Target, elongation factor 1-beta from a Thermoproteota archaeon: MGRVLLEVVLYPESADVLDSVRSSLQSKLAEVAEIVDVSERPIAFGLSAIAVRLIVDESLGTEPVERVLGEISGLSSFNIERVTRVL

Starting antibody Fv, heavy-chain and light-chain variable domains: VH: EVQLVESGGGLVQPGGSLRLSCAASGFTFNKDYSHWVRQSPGKGLEWVARIYIASGYTRYADSVKGRFTISADTSKNTAYLQMNSLRAEDTAIYYCSRAEGGGSFLLEYWGQGTLVTVSS VL: DIQMTQSPILLSASVGDRVTITCRASQDVSSYLAWYQQRTNGSPRLLIYSATSLASGVPSRFSGSRSGTDFTLTISSLQPEDEADYYCQQDSNVPYTFGAGTKVEIK

Folding the sequences together gives this model.
Amino acid sequence: MGRVLLEVVLYPESADVLDSVRSSLQSKLAEVAEIVDVSERPIAFGLSAIAVRLIVDESLGTEPVERVLGEISGLSSFNIERVTRVL
Amino acid sequence: EVQLVESGGGLVQPGGSLRLSCAASGFTFNKDYSHWVRQSPGKGLEWVARIYIASGYTRYADSVKGRFTISADTSKNTAYLQMNSLRAEDTAIYYCSRAEGGGSFLLEYWGQGTLVTVSS
Amino acid sequence: DIQMTQSPILLSASVGDRVTITCRASQDVSSYLAWYQQRTNGSPRLLIYSATSLASGVPSRFSGSRSGTDFTLTISSLQPEDEADYYCQQDSNVPYTFGAGTKVEIK
Repeated sequence: MGRVLLEVVLYPESADVLDSVRSSLQSKLAEVAEIVDVSERPIAFGLSAIAVRLIVDESLGTEPVERVLGEISGLSSFNIERVTRVL
Repeated sequence: EVQLVESGGGLVQPGGSLRLSCAASGFTFNKDYSHWVRQSPGKGLEWVARIYIASGYTRYADSVKGRFTISADTSKNTAYLQMNSLRAEDTAIYYCSRAEGGGSFLLEYWGQGTLVTVSS
Repeated sequence: DIQMTQSPILLSASVGDRVTITCRASQDVSSYLAWYQQRTNGSPRLLIYSATSLASGVPSRFSGSRSGTDFTLTISSLQPEDEADYYCQQDSNVPYTFGAGTKVEIK
């Protein structure tokens, strides 16, 4: 059964909610994926996006992750930048 | 208050192309997905494609992958389905669908549909 | 692809009857199962989402349940306006497959 690496960027609604989004993200994503790393990506003065790399089962696709991301309060949007098979 | 209106259907020859539009009004969130679903007498209801409107991330049914392209123009609140290399089995009523709010791939709101007929 | 096997294909019942439509997924879909109603010449209408949750504006006589990969739509007291085709659909994984439908007729 193949595994997939997802490279995802999350855009919080504001700087004020960054820490709560990060905490919510980590707890919820751990339920559906193996979290490889979490980092911050500056995008503007005082505003950062959250970059995460996740491993998921290829047979489950990106849907479990996308569901979790849609449930996070304080998240404006996300982007799945890359999907790579892990051989 | 929420409305989806499909347009762009018609008669086209096999191998031809057609572009469908889905004009949306009354939606207040961009954390949702736009979907295309088609319905034919032979295959019933068949999900075709979806797009995450905010970032443009897409998924497709295998039967249309490489031939159809879903896109969205947030400034016009409109999603599109570009259909290329059309085949007789693509004949169907095409619906767009969308949900308000995130966290699901729910087909909450549906348009009235637009008929695509692929025939020589 | 996840197959959604729906039964019965045709159900004929009287006003006031309790009717039950079943849907079996070929593999686990968790609770990611929706039910749609489609009246003649109409578009599909969401009735139930997440297997058991009633969609906004849908009468309370509609309900959904889950037992493993078996899902049920129940209409507790059939009304004339419930004459329609009913479809289940999994939204667990792409492609989001539909059942073949159940036609409900009023006799």

The site spanned a helical stretch of the target, including Glu63, Glu66 and Arg67, and a strand running from Ser76 to Ile80. Heavy-chain Arg50 formed salt bridges with both glutamates, while heavy-chain Arg59 paired with Glu63 and hydrogen-bonded to Thr62. CDR-H2 lay along the strand, and CDR-H3 and the light chain met the helix. Antibody residues are numbered sequentially along each chain and identified as heavy-chain or light-chain; other residues belong to the target.

Nothing was measured in a laboratory: the structures were predictions, and every effect was judged by computation. Each trial made one replacement in the parent, meaning the best design up to that point, and was compared with it.

## Trial 1: heavy-chain F29S

Heavy-chain F29S was predicted to improve binding, and the variant became the parent. Neither phenylalanine nor serine at this CDR-H1 position made a lasting contact with the target. Nearby, however, heavy-chain Lys31 gained a salt bridge with Glu13. Removing the bulky ring may have let the loop settle differently and present that lysine better.

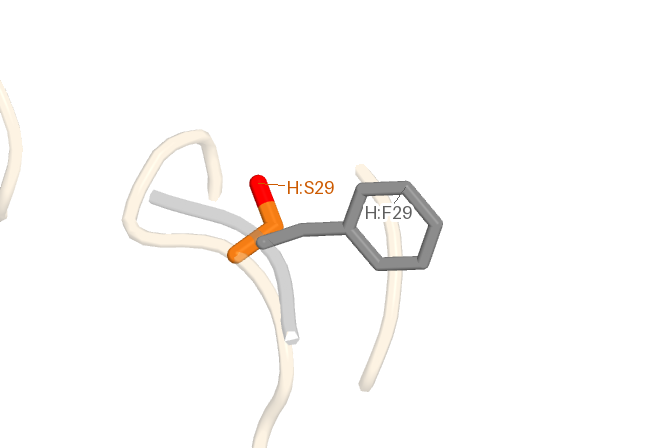
Heavy-chain F29S, with the old side chain gray and the new one orange; target residues, blue in these close-ups, are too distant to appear here. Here and below, any dashes link polar atoms that lie close in one sampled model; the text follows the consensus of the predictions, so the two can differ.

## Trial 2: light-chain Y96V

The calculation strongly disfavored light-chain Y96V. In the parent, this CDR-L3 tyrosine hydrogen-bonded to Glu63; with valine, the complex could not be modelled reliably. Valine is short and branched, so it probably could not fill the space that the aromatic ring had occupied beside the helix.

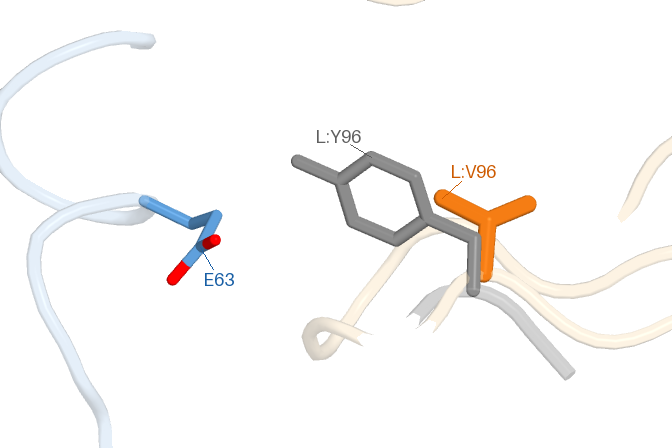
Light-chain Y96V beside Glu63.

## Trial 3: heavy-chain K31E

With heavy-chain K31E, the antibody was expected to be a much weaker binder. The CDR-H1 lysine had formed a salt bridge with Glu13, hydrogen-bonded to the Leu75 backbone and rested against Ser76. No dependable arrangement emerged for the variant. Reversing the charge presumably turned attraction to Glu13 into repulsion, and also removed a hydrogen-bond donor.

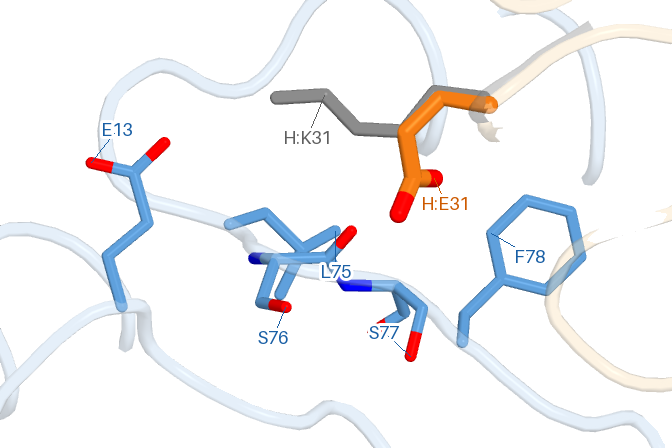
Heavy-chain K31E, overlaid on the parent's pose, near Glu13, Leu75 and Ser76.

## Trial 4: heavy-chain F105Y

Heavy-chain F105Y was predicted to impair binding severely. The CDR-H3 phenylalanine had lain against Glu63, Glu66 and Arg67, and the tyrosine variant had no convincing docked structure. Even charged residues offer nonpolar methylene groups for a ring to rest on. Tyrosine adds only a hydroxyl, which suggests that this spot had little room for extra length or polarity.

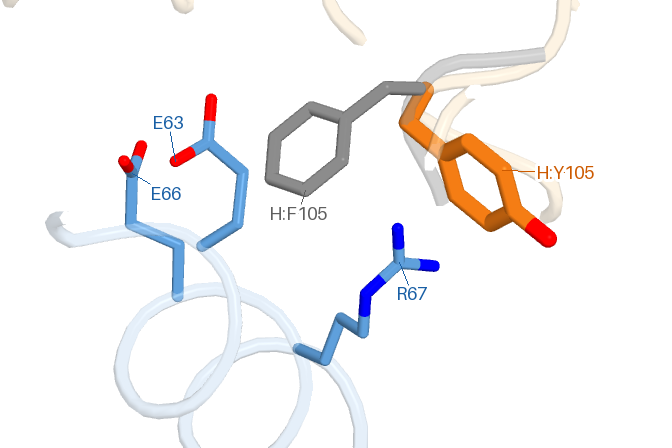
Heavy-chain F105Y, overlaid on the parent's pose, with Glu63, Glu66 and Arg67.

## Trial 5: heavy-chain Y33R

Heavy-chain Y33R was heavily disfavored by the calculation. The CDR-H1 tyrosine had both hydrogen-bonded to Glu66 and pressed against it, whereas the arginine variant could not be placed with confidence. Arginine might seem a natural partner for glutamate, but heavy-chain Arg50 already served that role. A second flexible cation may have crowded it while giving up the ring's flat surface.

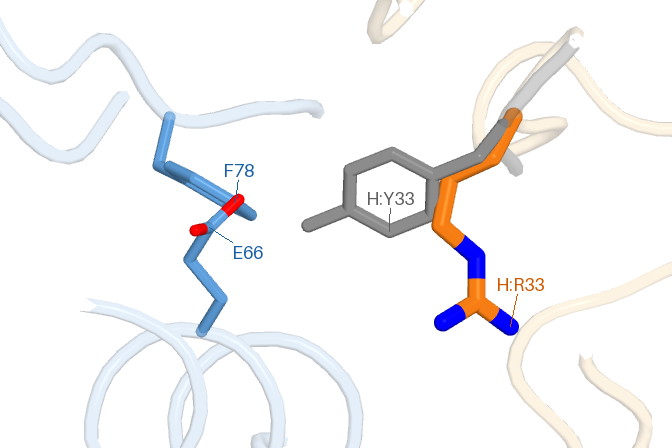
Heavy-chain Y33R, overlaid on the parent's pose, near Glu66 and Phe78.

## Trial 6: light-chain N93D

Light-chain N93D gave what was expected to be a weaker binder. The CDR-L3 asparagine had hydrogen-bonded to the Ser59 backbone, but aspartate kept no consistent contact, and the bond from light-chain Tyr96 to Glu63 also disappeared. Aspartate lacks the amide's donor group and brings negative charge near Glu63; either could account for the result.

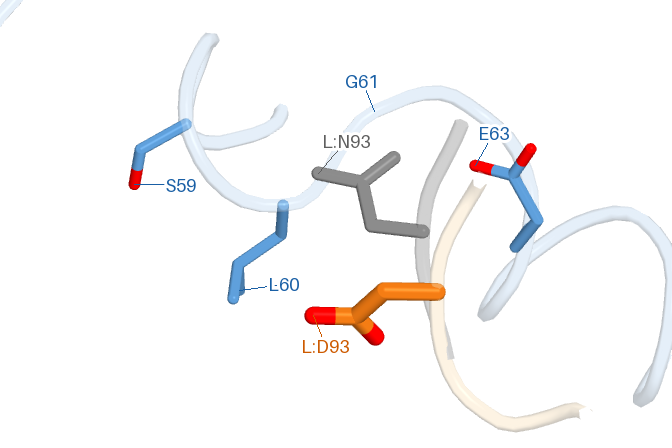
Light-chain N93D near Ser59, Leu60 and Glu63.

## Trial 7: light-chain S92Y

Predicted binding was essentially unchanged by light-chain S92Y, so the parent was retained. Serine at this CDR-L3 position had only grazed Glu63 and Arg67. Tyrosine hydrogen-bonded to Arg67, but through its backbone, a group that serine also has. The large ring seemed to be accommodated without adding anything useful.

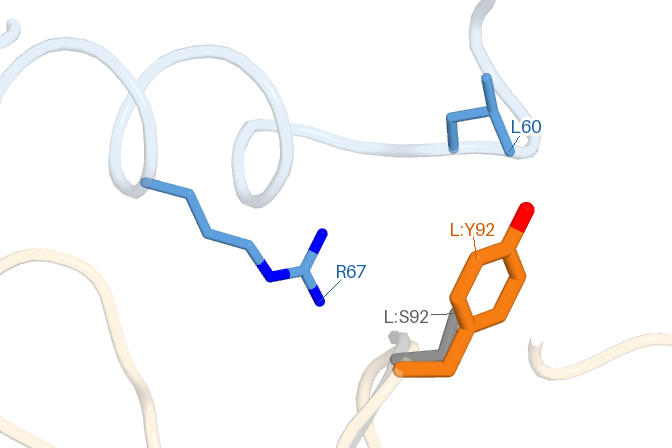
Light-chain S92Y with Leu60 and Arg67.

## Trial 8: heavy-chain F105I

The calculation came down firmly against heavy-chain F105I. Where phenylalanine had covered Glu63, Glu66 and Arg67, isoleucine left the binding arrangement uncertain. Being hydrophobic was apparently not enough: a shorter side chain, branched close to the backbone, probably could not reproduce the ring's broad face.

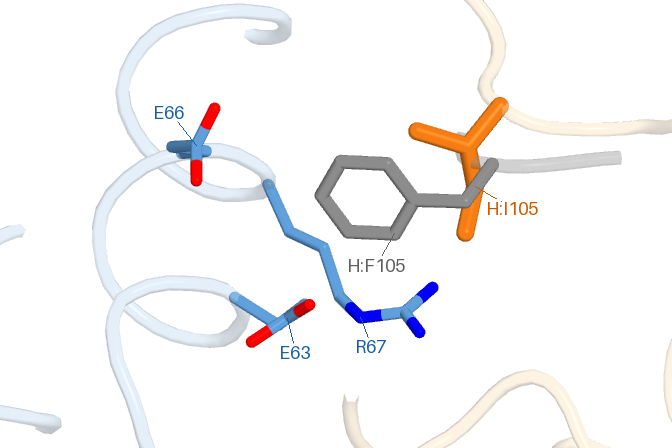
Heavy-chain F105I, overlaid on the parent's pose, with Glu63, Glu66 and Arg67.

## Trial 9: heavy-chain Y52I

A large loss of binding was predicted for heavy-chain Y52I. This CDR-H2 tyrosine had sat against Phe78 on the strand, and no trustworthy complex was obtained with isoleucine. Contact between aromatic residues depends on shape and reach, and the smaller aliphatic side chain likely offered too little of either.

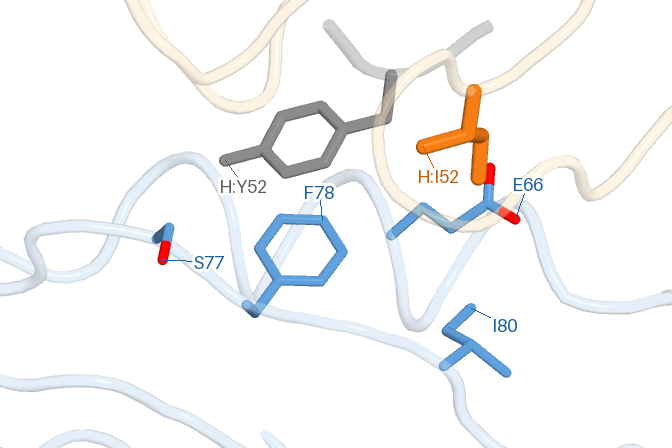
Heavy-chain Y52I near Glu66, Ser77, Phe78 and Ile80.

## Trial 10: heavy-chain G103A

Heavy-chain G103A was disfavored by the calculation. The CDR-H3 glycine had brushed Arg67 and Gly70, while alanine made no persistent contact, and heavy-chain Arg59 lost its hydrogen bond to Thr62. Glycine permits close approach and unusual backbone angles, so even an added methyl group may have shifted the loop against the helix.

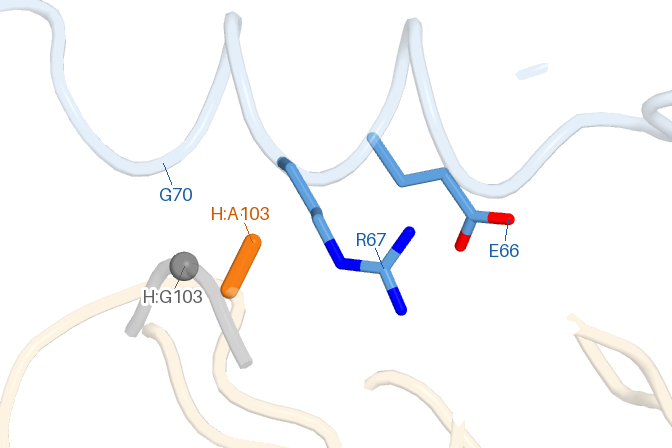
Heavy-chain G103A beside Glu66, Arg67 and Gly70.

## Trial 11: heavy-chain Y57Q

Heavy-chain Y57Q was expected to make a far weaker binder. The CDR-H2 tyrosine had nestled against Glu66 and Ile80, bridging helix and strand, and the glutamine variant found no well-defined position on the target. A polar amide was probably a poor substitute for a nonpolar surface next to Ile80.

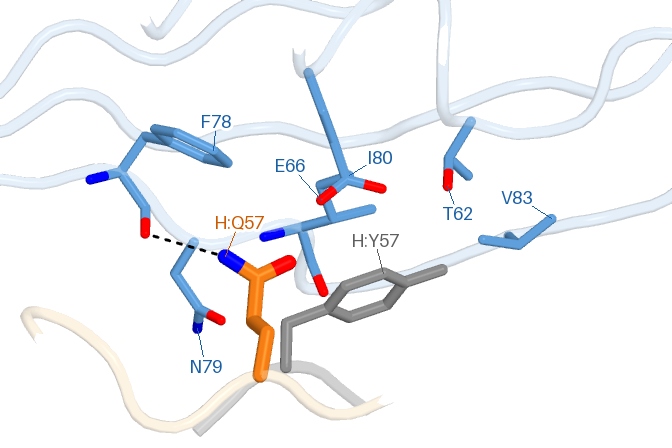
Heavy-chain Y57Q near Thr62, Glu66, Phe78 and Ile80.

## Trial 12: heavy-chain F105L

Heavy-chain F105L was predicted to impair binding, though less drastically than tyrosine or isoleucine at this position. Leucine kept the contact with Arg67 but lost those with Glu63 and Glu66. Its branch lies farther from the backbone than isoleucine's, which may have let it mimic part of the ring without covering the whole patch.

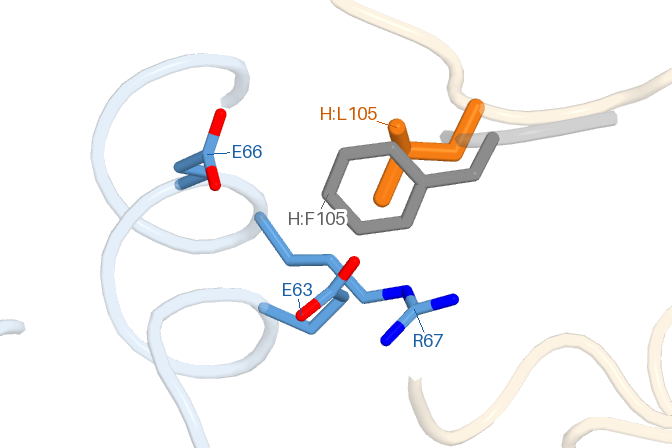
Heavy-chain F105L with Glu63, Glu66 and Arg67.

## Trial 13: heavy-chain A99G

The calculation disfavored heavy-chain A99G. Neither residue at this position near the base of CDR-H3 was in regular contact with the target, so the contacts did not explain the result. One possibility is that glycine loosened the loop that carried heavy-chain Phe105.

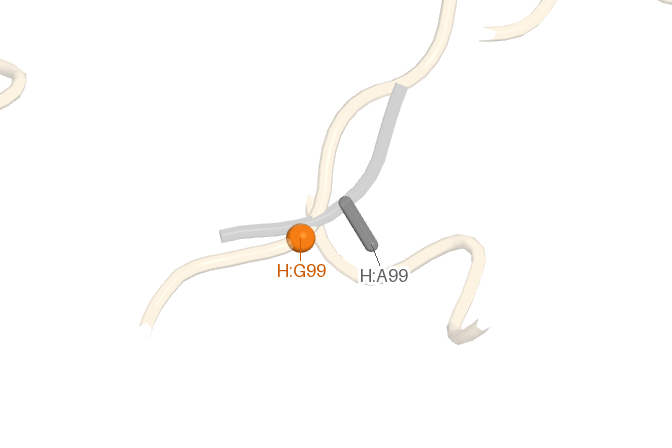
Heavy-chain A99G, with no target residue close enough to be drawn.

## Trial 14: light-chain Y96F

Light-chain Y96F was favored by the calculation and was carried forward in the new parent. The hydrogen bond to Glu63 gave way to packing against the same residue. Light-chain Val94 also regained a contact with Glu63, while light-chain Asn93 lost its bond to the Ser59 backbone. Set beside Y96V, this suggested that the ring mattered and the hydroxyl was dispensable, perhaps because Glu63 already had two heavy-chain arginines as polar partners.

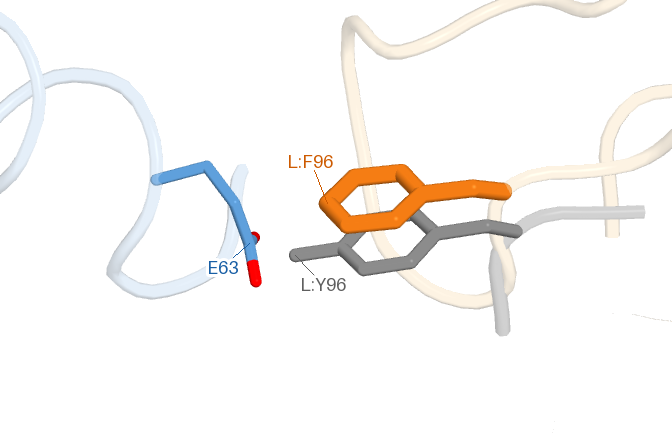
Light-chain Y96F beside Glu63.

## Trial 15: heavy-chain F105R

Binding was predicted to be greatly impaired by heavy-chain F105R. The ring's contacts with Glu63, Glu66 and Arg67 were replaced by no credible binding mode. Although two of those neighbors were acidic, arginine would have faced Arg67 and competed with the arginines already paired with the glutamates. Like the other replacements here, it pointed to a need for a snug nonpolar ring.

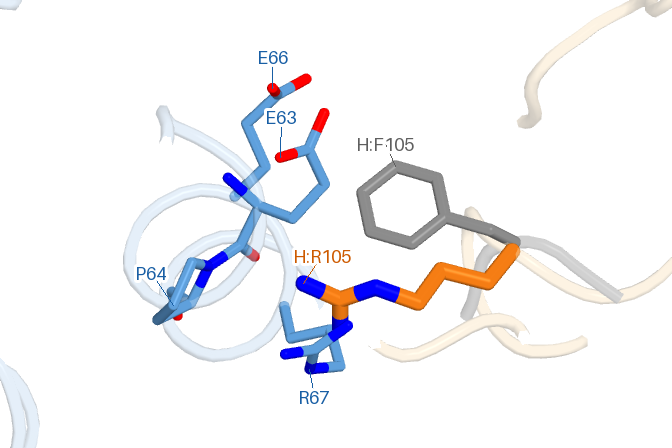
Heavy-chain F105R, overlaid on the parent's pose, with Glu63, Pro64, Glu66 and Arg67.

## Trial 16: light-chain Y32E

The light-chain Y32E variant was expected to be a much weaker binder. In the parent, this CDR-L1 tyrosine lay against Arg67 and hydrogen-bonded to it; with glutamate, the docking was unresolved. A salt bridge was possible in principle, but an aromatic face probably supported the arginine's flat guanidinium group better than a flexible acid could.

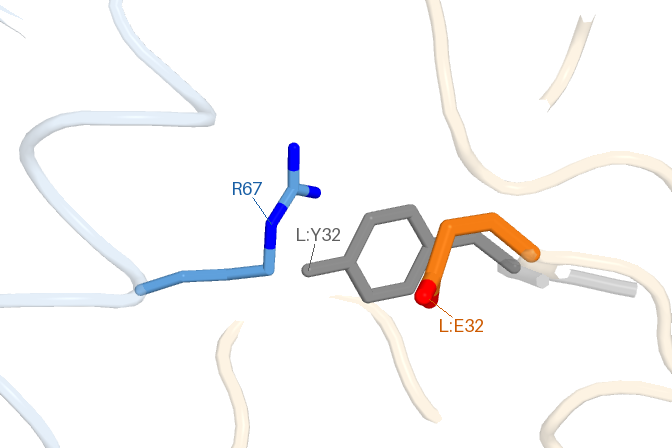
Light-chain Y32E, overlaid on the parent's pose, beside Arg67.

## Trial 17: heavy-chain S55N

Heavy-chain S55N was sharply disfavored by the calculation. The CDR-H2 serine had hydrogen-bonded to the Phe78 backbone and touched Asn79, and the asparagine variant yielded no reliable complex. Asparagine can also form hydrogen bonds, but it was probably too large to do so this close to the strand.

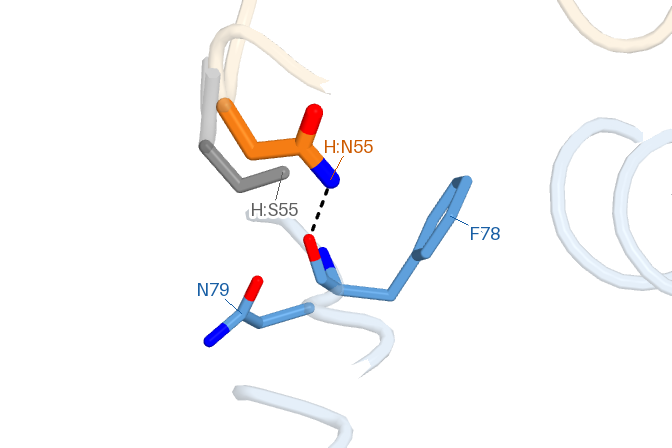
Heavy-chain S55N with Phe78 and Asn79.

## Trial 18: heavy-chain Y57L

Heavy-chain Y57L was predicted to improve binding and was kept. Leucine preserved the tyrosine's contacts with Glu66 and Ile80, and heavy-chain Tyr52 and Ala54 both gained contact with Ser77. The more compact side chain may have let CDR-H2 sit closer to the strand. Together with Y57Q, this implied that the position needed nonpolar packing but not an aromatic ring.

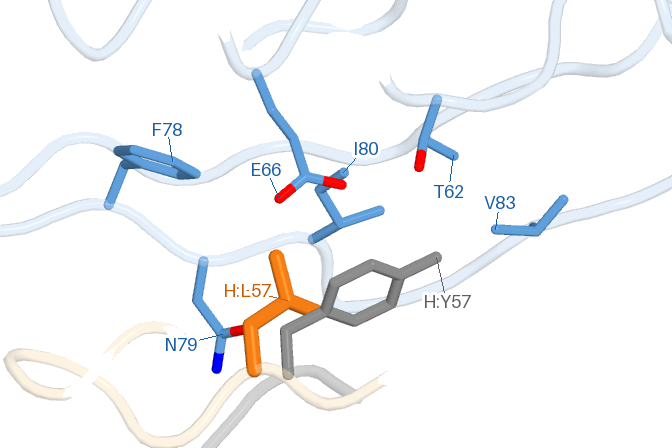
Heavy-chain Y57L near Thr62, Glu66, Phe78 and Ile80.

## The resulting design

The best design combined heavy-chain F29S and Y57L with light-chain Y96F. It was expected to be a far stronger binder than the starting antibody, and its interface was modelled with confidence.

Final sequences: VH: EVQLVESGGGLVQPGGSLRLSCAASGFTSNKDYSHWVRQSPGKGLEWVARIYIASGLTRYADSVKGRFTISADTSKNTAYLQMNSLRAEDTAIYYCSRAEGGGSFLLEYWGQGTLVTVSS VL: DIQMTQSPILLSASVGDRVTITCRASQDVSSYLAWYQQRTNGSPRLLIYSATSLASGVPSRFSGSRSGTDFTLTISSLQPEDEADYYCQQDSNVPFTFGAGTKVEIK

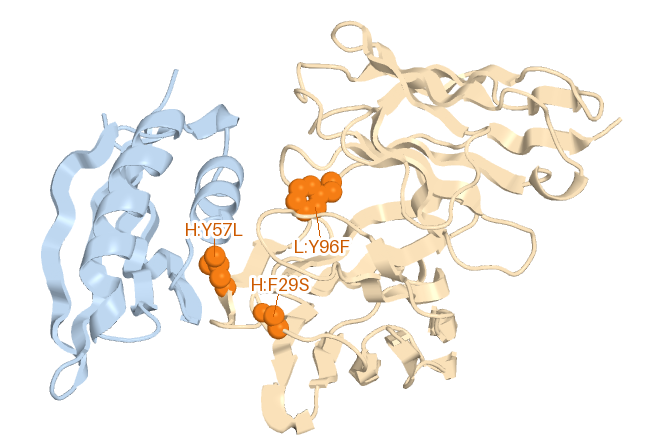
The whole final complex, with the target pale blue, the antibody pale orange and side chains that differ from the start as orange spheres.

## What this target wanted

On the helix, the predictions favored surrounding Glu63, Glu66 and Arg67 with aromatic rings: phenylalanine at heavy-chain 105 and light-chain 96, and tyrosine at heavy-chain 33 and light-chain 32. Heavy-chain Arg50 and Arg59 supplied the countercharge to the glutamates, although neither was varied.

Along the strand, the calculation favored tyrosine at heavy-chain 52 against Phe78, a small hydrogen-bonding serine at 55, and nonpolar leucine at 57 against Ile80. At the edges, it preferred heavy-chain Lys31 near Glu13, serine at heavy-chain 29, and neutral light-chain Asn93, which in the final design bonded to the Leu60 backbone. Light-chain 92 accepted either serine or tyrosine.

The predictions argued against trading the helix-facing rings for charged or aliphatic residues, even where a new salt bridge looked tempting, and against adding a hydroxyl at heavy-chain 105. They also disfavored acids at heavy-chain 31 and light-chain 93, a polar amide at heavy-chain 57, extra bulk at heavy-chain 55 or 103, and glycine in place of heavy-chain Ala99.